The target was a DUF4174 domain-containing protein from Rhizobium album, possibly just one domain of it: MLKSLVTEILGSPVAPQPAAEGLQPFRGLNRVLLIFSDRDNAAAARQENLVLAERDGLAERDMIVLRIRGSAVQPLFGSPPPLDAERLRRDMDVVDGEFCTVLVAKDGTSKLRGGKPVSAGEIFALIDAMLDQEAAALSGAGMKR

The starting design was a 72-residue minibinder: DLEQKLAALQRELIVAKEMLAEAQERLRKAREEGADEEEIEEIKEEIEAQKKIIEEIKREIAEVKRKIAEQQ

The predicted pose of the binder on its target:
Amino acid sequence: MLKSLVTEILGSPVAPQPAAEGLQPFRGLNRVLLIFSDRDNAAAARQENLVLAERDGLAERDMIVLRIRGSAVQPLFGSPPPLDAERLRRDMDVVDGEFCTVLVAKDGTSKLRGGKPVSAGEIFALIDAMLDQEAAALSGAGMKR
Amino acid sequence: DLEQKLAALQRELIVAKEMLAEAQERLRKAREEGADEEEIEEIKEEIEAQKKIIEEIKREIAEVKRKIAEQQ
Repeated sequence: MLKSLVTEILGSPVAPQPAAEGLQPFRGLNRVLLIFSDRDNAAAARQENLVLAERDGLAERDMIVLRIRGSAVQPLFGSPPPLDAERLRRDMDVVDGEFCTVLVAKDGTSKLRGGKPVSAGEIFALIDAMLDQEAAALSGAGMKR
Repeated sequence: DLEQKLAALQRELIVAKEMLAEAQERLRKAREEGADEEEIEEIKEEIEAQKKIIEEIKREIAEVKRKIAEQQ
């Protein structure tokens, strides 16, 4: 009896959740560009300038842009709720003080990760290509064959 | 397209100059308000970063303009 109960209680562990659990409020609503700041802020500042020069393109694609520096998450585009910088670093496997830019799709999955600043045009092209992929997935979910 | 690239660089230059001006004003206010040395140094680092970015963008603009002139 007791052996059986212990076995049932110790069942399989719950699988880890996907990256971007710290971005749950944006699921289905926004694409999020995460800019993890380098120690001297040089690469992060360039990345910020690159995307903020194209605000219309950001708005057209439902984007939020966030800078993560130390313990702070600063919204650069959009008005997000408060977020946890340490959680986001763990989710994306980013070391504090190292530059990283990450694009998270509306489904919460990471689609781009860069160790150098990425142009807004490259980001938009990736997003636009993914819109075709999302449309195909929705059509596939409705297939009868 | 070189002309689209030039326009994007020019927009980025405008943003960088705005960020530099904002950082310079924040430094002036921080000194007037007696901010601690750590805060002052952080603002100075941002100023230097934006100055470097502005020079990089200017070099990239000049290169793209040369390529456009070569097409003519």

The site comprised the target's helical residues A42, A45, R46, N49, L50, L52, A53 and R55, with D40, N41 and E54 in loops. Nothing was measured in the lab; all structures and outcomes were predicted by a computational model.

On the binder's first helix, R11 formed a salt bridge with target E54, E12 formed one with target R46 while resting against R46, N49 and L50, and V15 lay on target N49 and A53. On its second helix, Q50 hydrogen-bonded to target N49, I53 sat against target A45 and R46, and E56 and E60 both paired with R46. Each candidate was built on the best design so far, called the reference, and compared with it.

The modelled complex suggested that K5E+L9K+E45N greatly tightened binding relative to the starting design. Binder position 5, on the first helix, had no lasting contact before or after. Position 9 had grazed target R46 as leucine and now put a positive charge near it, normally a liability. On the second helix, the new N45 brushed target R39 and D40, which glutamate had not. Removing a negative charge near D40 may have helped, but the contacts did little to explain so large a gain. All three swaps entered the reference.

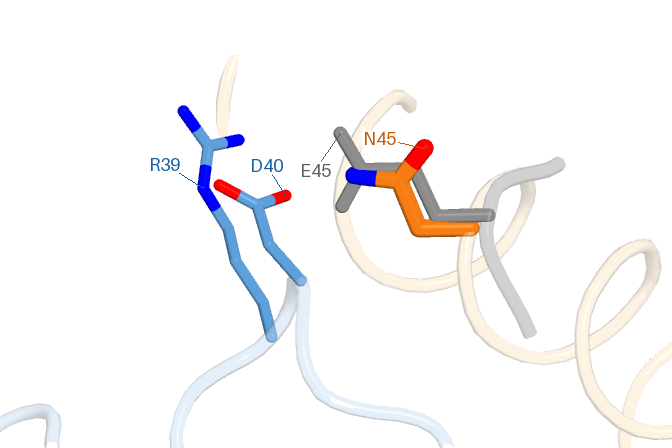
Binder swap E45N beside target R39 and D40, with the old side chain gray, the new one orange and target residues blue. Here and below, any dashes link polar atoms that lie close in one sampled model; some don't hold up in repeat predictions, and the text doesn't count them.

E56R appeared to compromise predicted binding severely, and the model could not place the candidate reliably. Binder E56 had formed a salt bridge with target R46, so arginine probably turned an attraction into a repulsion. The reference stood.

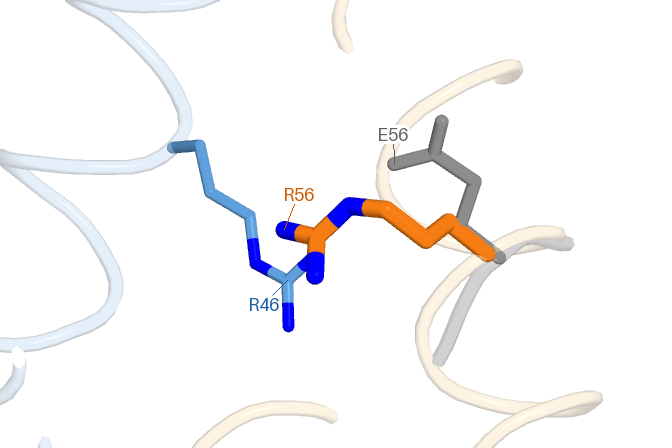
E56R laid onto the earlier pose, with target R46.

The M19L+N45Y+A49E+E60D candidate, modelled with the target, was seemingly a weaker binder and was dropped. Several contacts grew closer: binder L19 settled against target E48, N49 and L52, Y45 against D40, and E49 against A42. However, the shorter D60 lost glutamate's salt bridge to target R46, and binder E12 lost its own as well. Those ion pairs may have been worth more than the added packing, though no single swap could be blamed.

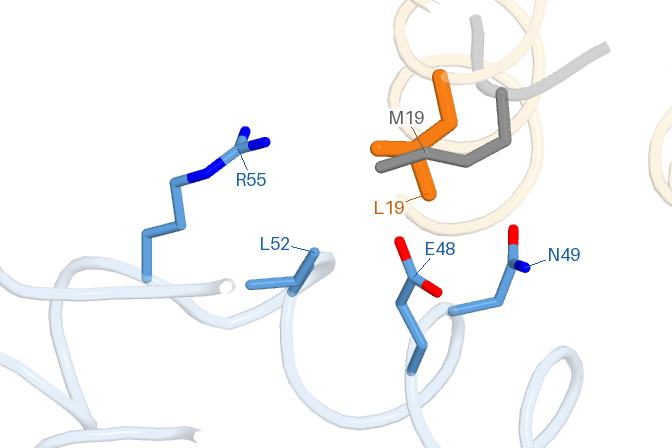
M19L with target E48, N49, L52 and R55.

The model suggested that A8M+V15L+N45L+Q50E loosened binding sharply, leaving no dependable pose. Binder V15 had nestled against target N49, L52 and A53, and Q50 had hydrogen-bonded to N49, whereas A8 and N45 had only skimmed the target. The first two were the more obvious suspects, but the effects could not be separated. None of the swaps was kept.

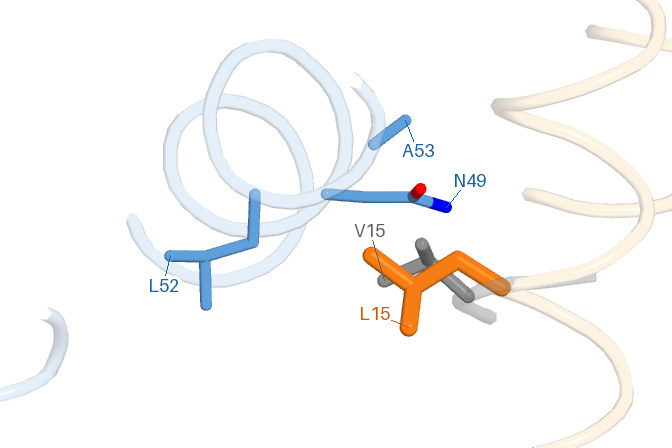
V15L with target N49, L52 and A53.

E38Q+A49I+I53K appeared to do major harm to predicted binding, and its placement was uncertain. On the binder's second helix, E38 had made no stable contact and A49 had just reached target A42. Binder I53 had rested on target A45 and R46, where lysine would trade a hydrophobic surface for a positive charge beside an arginine. That was a plausible cause, though untested alone. The reference was retained.

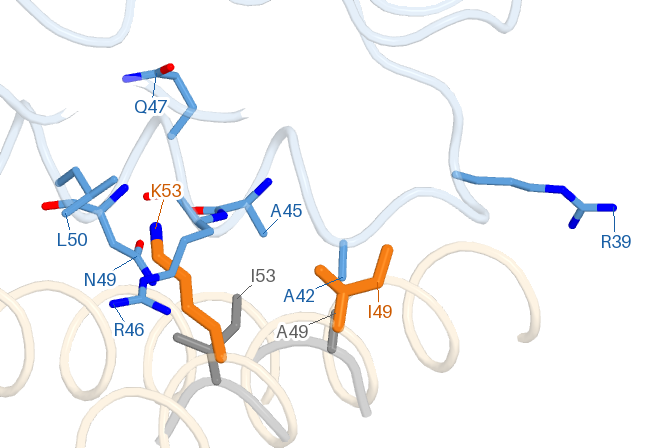
I53K and A49I laid onto the earlier pose, with target residues including A42, A45 and R46.

The E12Y candidate was modelled as a much weaker binder, with no trustworthy arrangement on the target. Binder E12 had both paired with target R46 and fitted against R46, N49 and L50. Tyrosine removed the charge and added a bulky ring, either of which could have upset that fit. It was discarded.

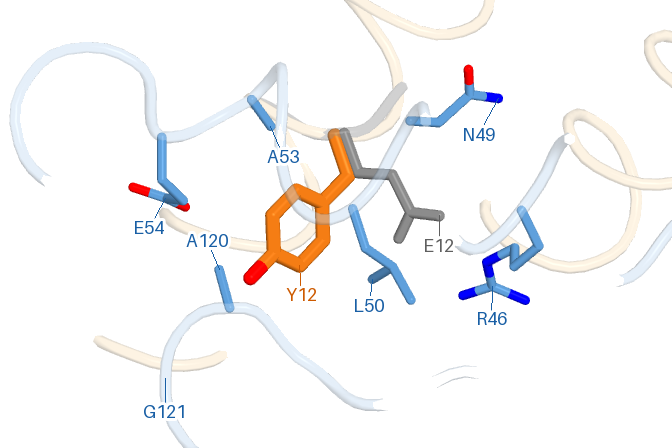
E12Y laid onto the earlier pose, with target residues including R46, N49 and L50.

The computed complex suggested that A8V loosened binding. Valine, like alanine, merely brushed target E54, but other contacts shifted. Binder E18 gained a salt bridge to target R55, and E12 gained a backbone hydrogen bond to N49 and contact with A53. Meanwhile E12 stopped packing against target N49 and L50, and binder Q50 lost its hydrogen bond to N49. A swap at the rim had apparently disturbed the center, and alanine stayed.

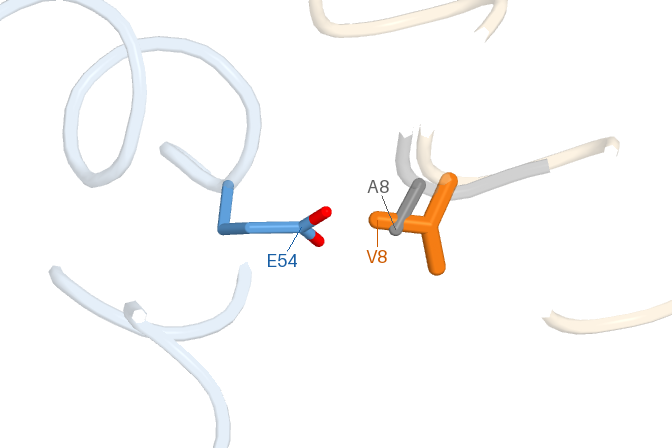
A8V with target E54.

V15L on its own appeared to cut predicted binding steeply. Leucine on the binder's first helix met the same target residues as valine, N49, L52 and A53, so the contacts did not explain the loss. The result did show that this seemingly conservative swap could have been enough to sink the earlier candidate containing it. The reference kept V15.

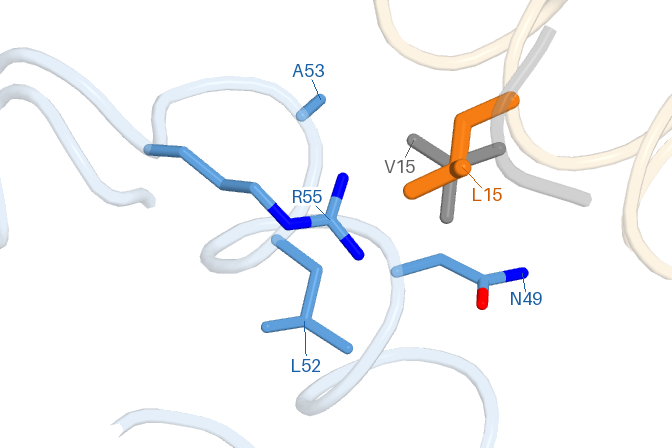
V15L with target N49, L52, A53 and R55.

The E12Q+Q50Y+E60T candidate was seemingly a weaker binder in the model, and it docked differently. Binder Q12 now lay against target A45 and hydrogen-bonded to N49, while Y50 gave up glutamine's bond to N49 and rested on A53. Binder T60 held no lasting contact. Two salt bridges to target R46 were gone, which may have freed the binder to shift. The candidate was set aside.

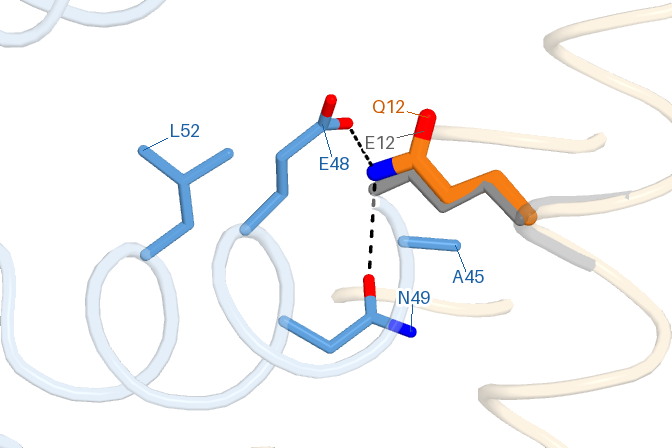
E12Q with target A45, E48, N49 and L52, the old binder laid onto the new pose.

The modelled complex suggested that A49I alone tightened binding. Where the binder's alanine had scarcely reached target A42, isoleucine packed against both N41 and A42, probably filling spare room with nonpolar surface. The gain came even though binder V15 lost contact with target L52. It also pointed suspicion for the earlier E38Q+A49I+I53K result toward the other two swaps. I49 joined the reference.

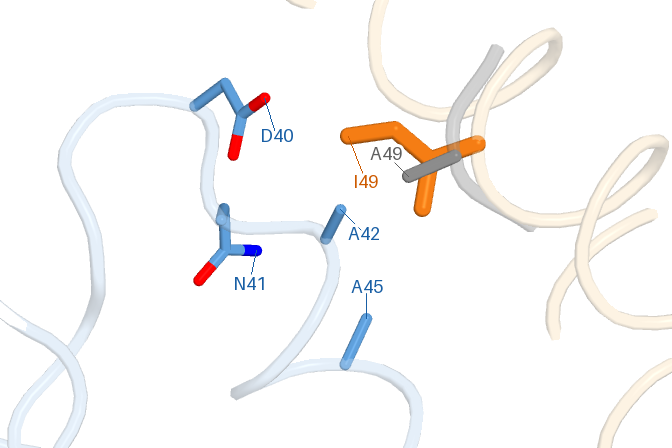
A49I with target D40, N41, A42 and A45.

E56L appeared to compromise predicted binding. The binder's salt bridge to target R46 gave way to a glancing touch. Together with E56R, this suggested that the negative charge mattered: removing it was costly, and reversing it more so. Glutamate was retained.

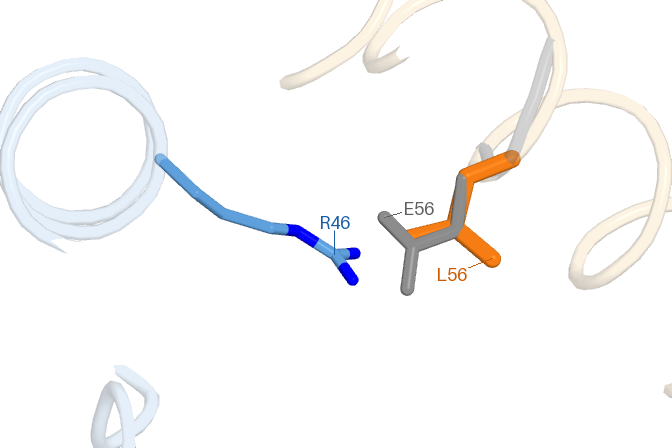
E56L with target R46.

The K9D+R11Y+E12Y+N45Y candidate was modelled as a far weaker binder and found no convincing pose. Aspartate at binder position 9 might have suited target R46, but the tyrosines at 11 and 12 removed the groups that had paired with target E54 and R46. Binder N45 had only grazed D40. Since E12Y had already been damaging alone, little could be learned about the other swaps, and all were dropped.

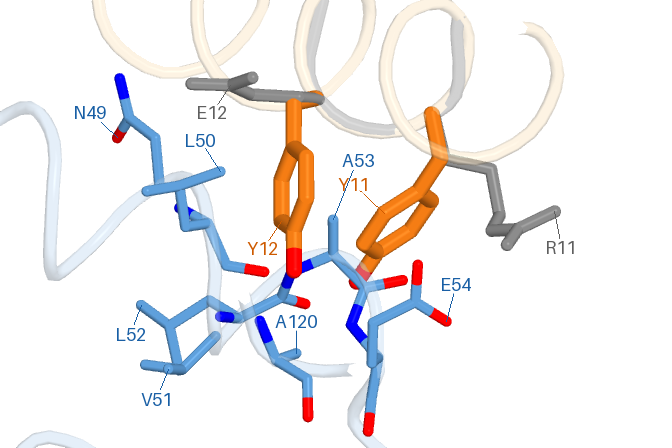
E12Y and R11Y laid onto the earlier pose, with target residues including N49, L50 and E54.

The model suggested that V15S+E56Y+E60D loosened binding greatly, and it could not settle on a placement. Serine offered less nonpolar surface where binder V15 had met target N49 and A53. Both second-helix glutamates that paired with target R46 were also altered, one neutralized and one shortened. Any of these could have contributed, and the reference stood.

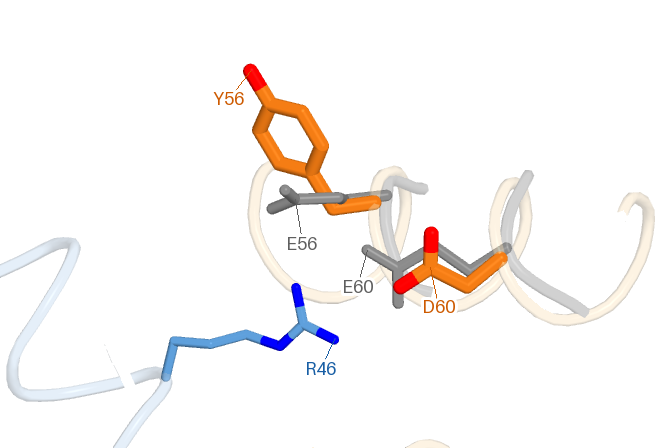
E56Y and E60D laid onto the earlier pose, with target R46.

V15Y+I57V+K67R+I68V appeared to boost predicted binding. Binder Y15 covered target N49 and A53 and regained L52. Position 57 still only brushed target R46, and positions 67 and 68 stayed clear of the interface. Binder E12 lost its packing against R46 and N49 but kept its salt bridge. The tyrosine ring was the likeliest contributor, although it was not isolated, and leucine had fared badly against the same three residues. Size alone evidently did not decide the outcome here. All four swaps entered the reference.

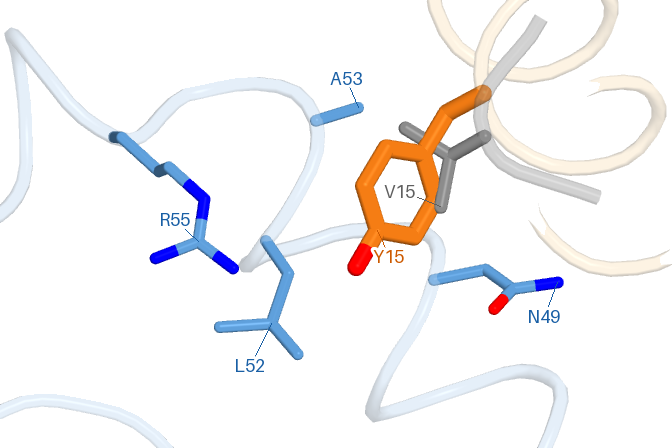
V15Y with target N49, L52, A53 and R55.

The Y15Q+Q50F+I53V+V57H candidate was computed to be a much weaker binder, with its position unresolved. It gave up the binder's ring over target N49, L52 and A53, removed the group that hydrogen-bonded to N49, and trimmed the side chain on A45 and R46. It also put histidine near R46. Several supports probably weakened together, and nothing was carried forward.

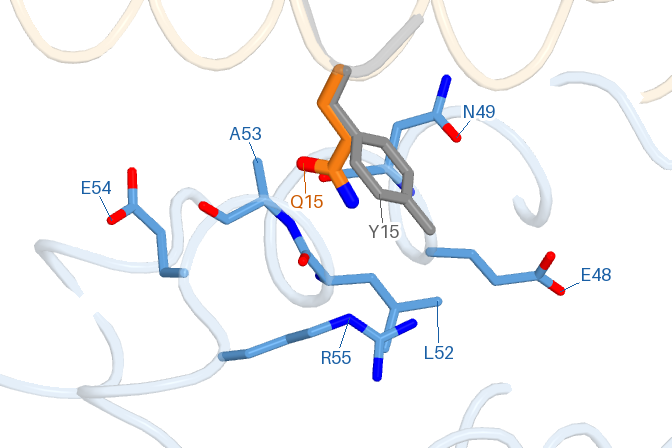
Y15Q laid onto the earlier pose, with target residues including N49, L52 and A53.

The model suggested that E12D+N45R+E56P+E60M loosened binding drastically, yielding no credible pose. All three binder glutamates that paired with target R46 were changed, and only the shorter D12 stayed acidic. Proline could also have kinked the second helix, while the effect of arginine near target D40 could not be judged. The reference was unchanged.

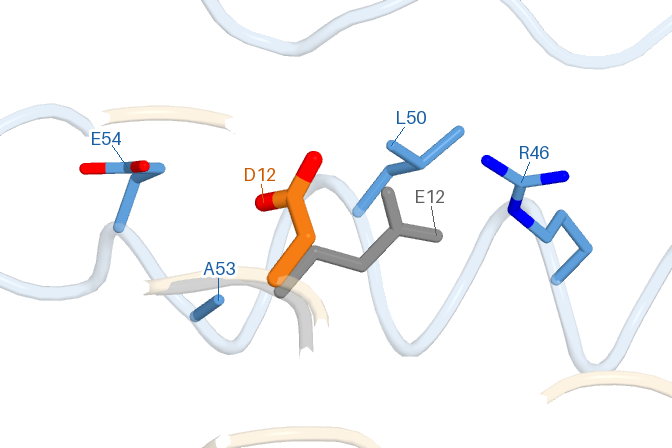
E12D laid onto the earlier pose, with target R46, L50, A53 and E54.

E12R+M19Y+I53F appeared to weaken predicted binding greatly, and the docking was unreliable. Binder R12 reversed a charge that had paired with target R46, a likely source of repulsion. F53 brought a large ring to where isoleucine had fitted against target A45 and R46, and Y19 replaced a methionine that had only skimmed N49. These swaps were not kept.

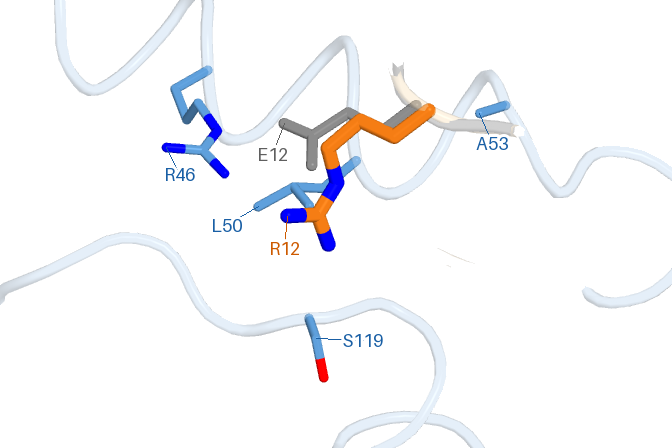
E12R laid onto the earlier pose, with target R46, L50, A53 and S119.

The best design overall carried K5E+L9K+V15Y+E45N+A49I+I57V+K67R+I68V. It had a confidently modelled interface and was predicted to bind far better than the start: DLEQELAAKQRELIYAKEMLAEAQERLRKAREEGADEEEIEEIKNEIEIQKKIIEEVKREIAEVKRRVAEQQ

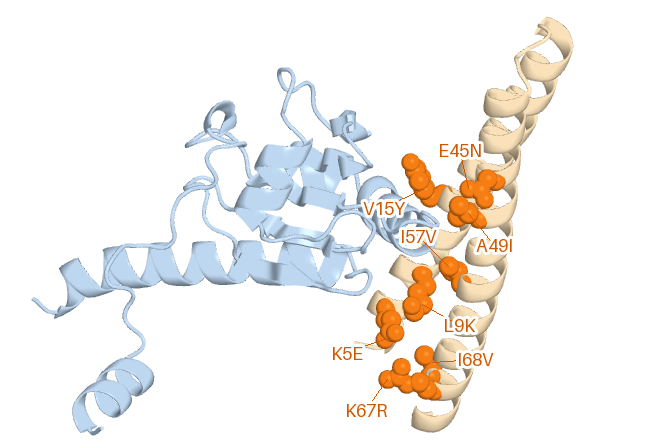
The final complex, with the target pale blue, the binder pale orange and side chains that differ from the start as orange spheres.

For this target, the predictions favored surrounding R46 with glutamates at binder positions 12, 56 and 60. Every candidate that altered one fared worse, with direct evidence at 12 and 56; position 60 changed only alongside others. The favored designs also kept binder R11 paired with target E54, Q50 hydrogen-bonded to target N49, and I53 against target A45 and R46, though none of these was varied alone.

Around those anchors, the predictions favored isoleucine at binder position 49 against target N41 and A42 and, less certainly, tyrosine at 15 across target N49, L52 and A53. They argued against leucine at 15, valine at 8, and neutralizing, reversing or shortening the acidic side chains facing R46. Binder K9 showed that a nearby positive charge could be tolerated, while added contacts elsewhere did not make up for losing those salt bridges in any modelled candidate.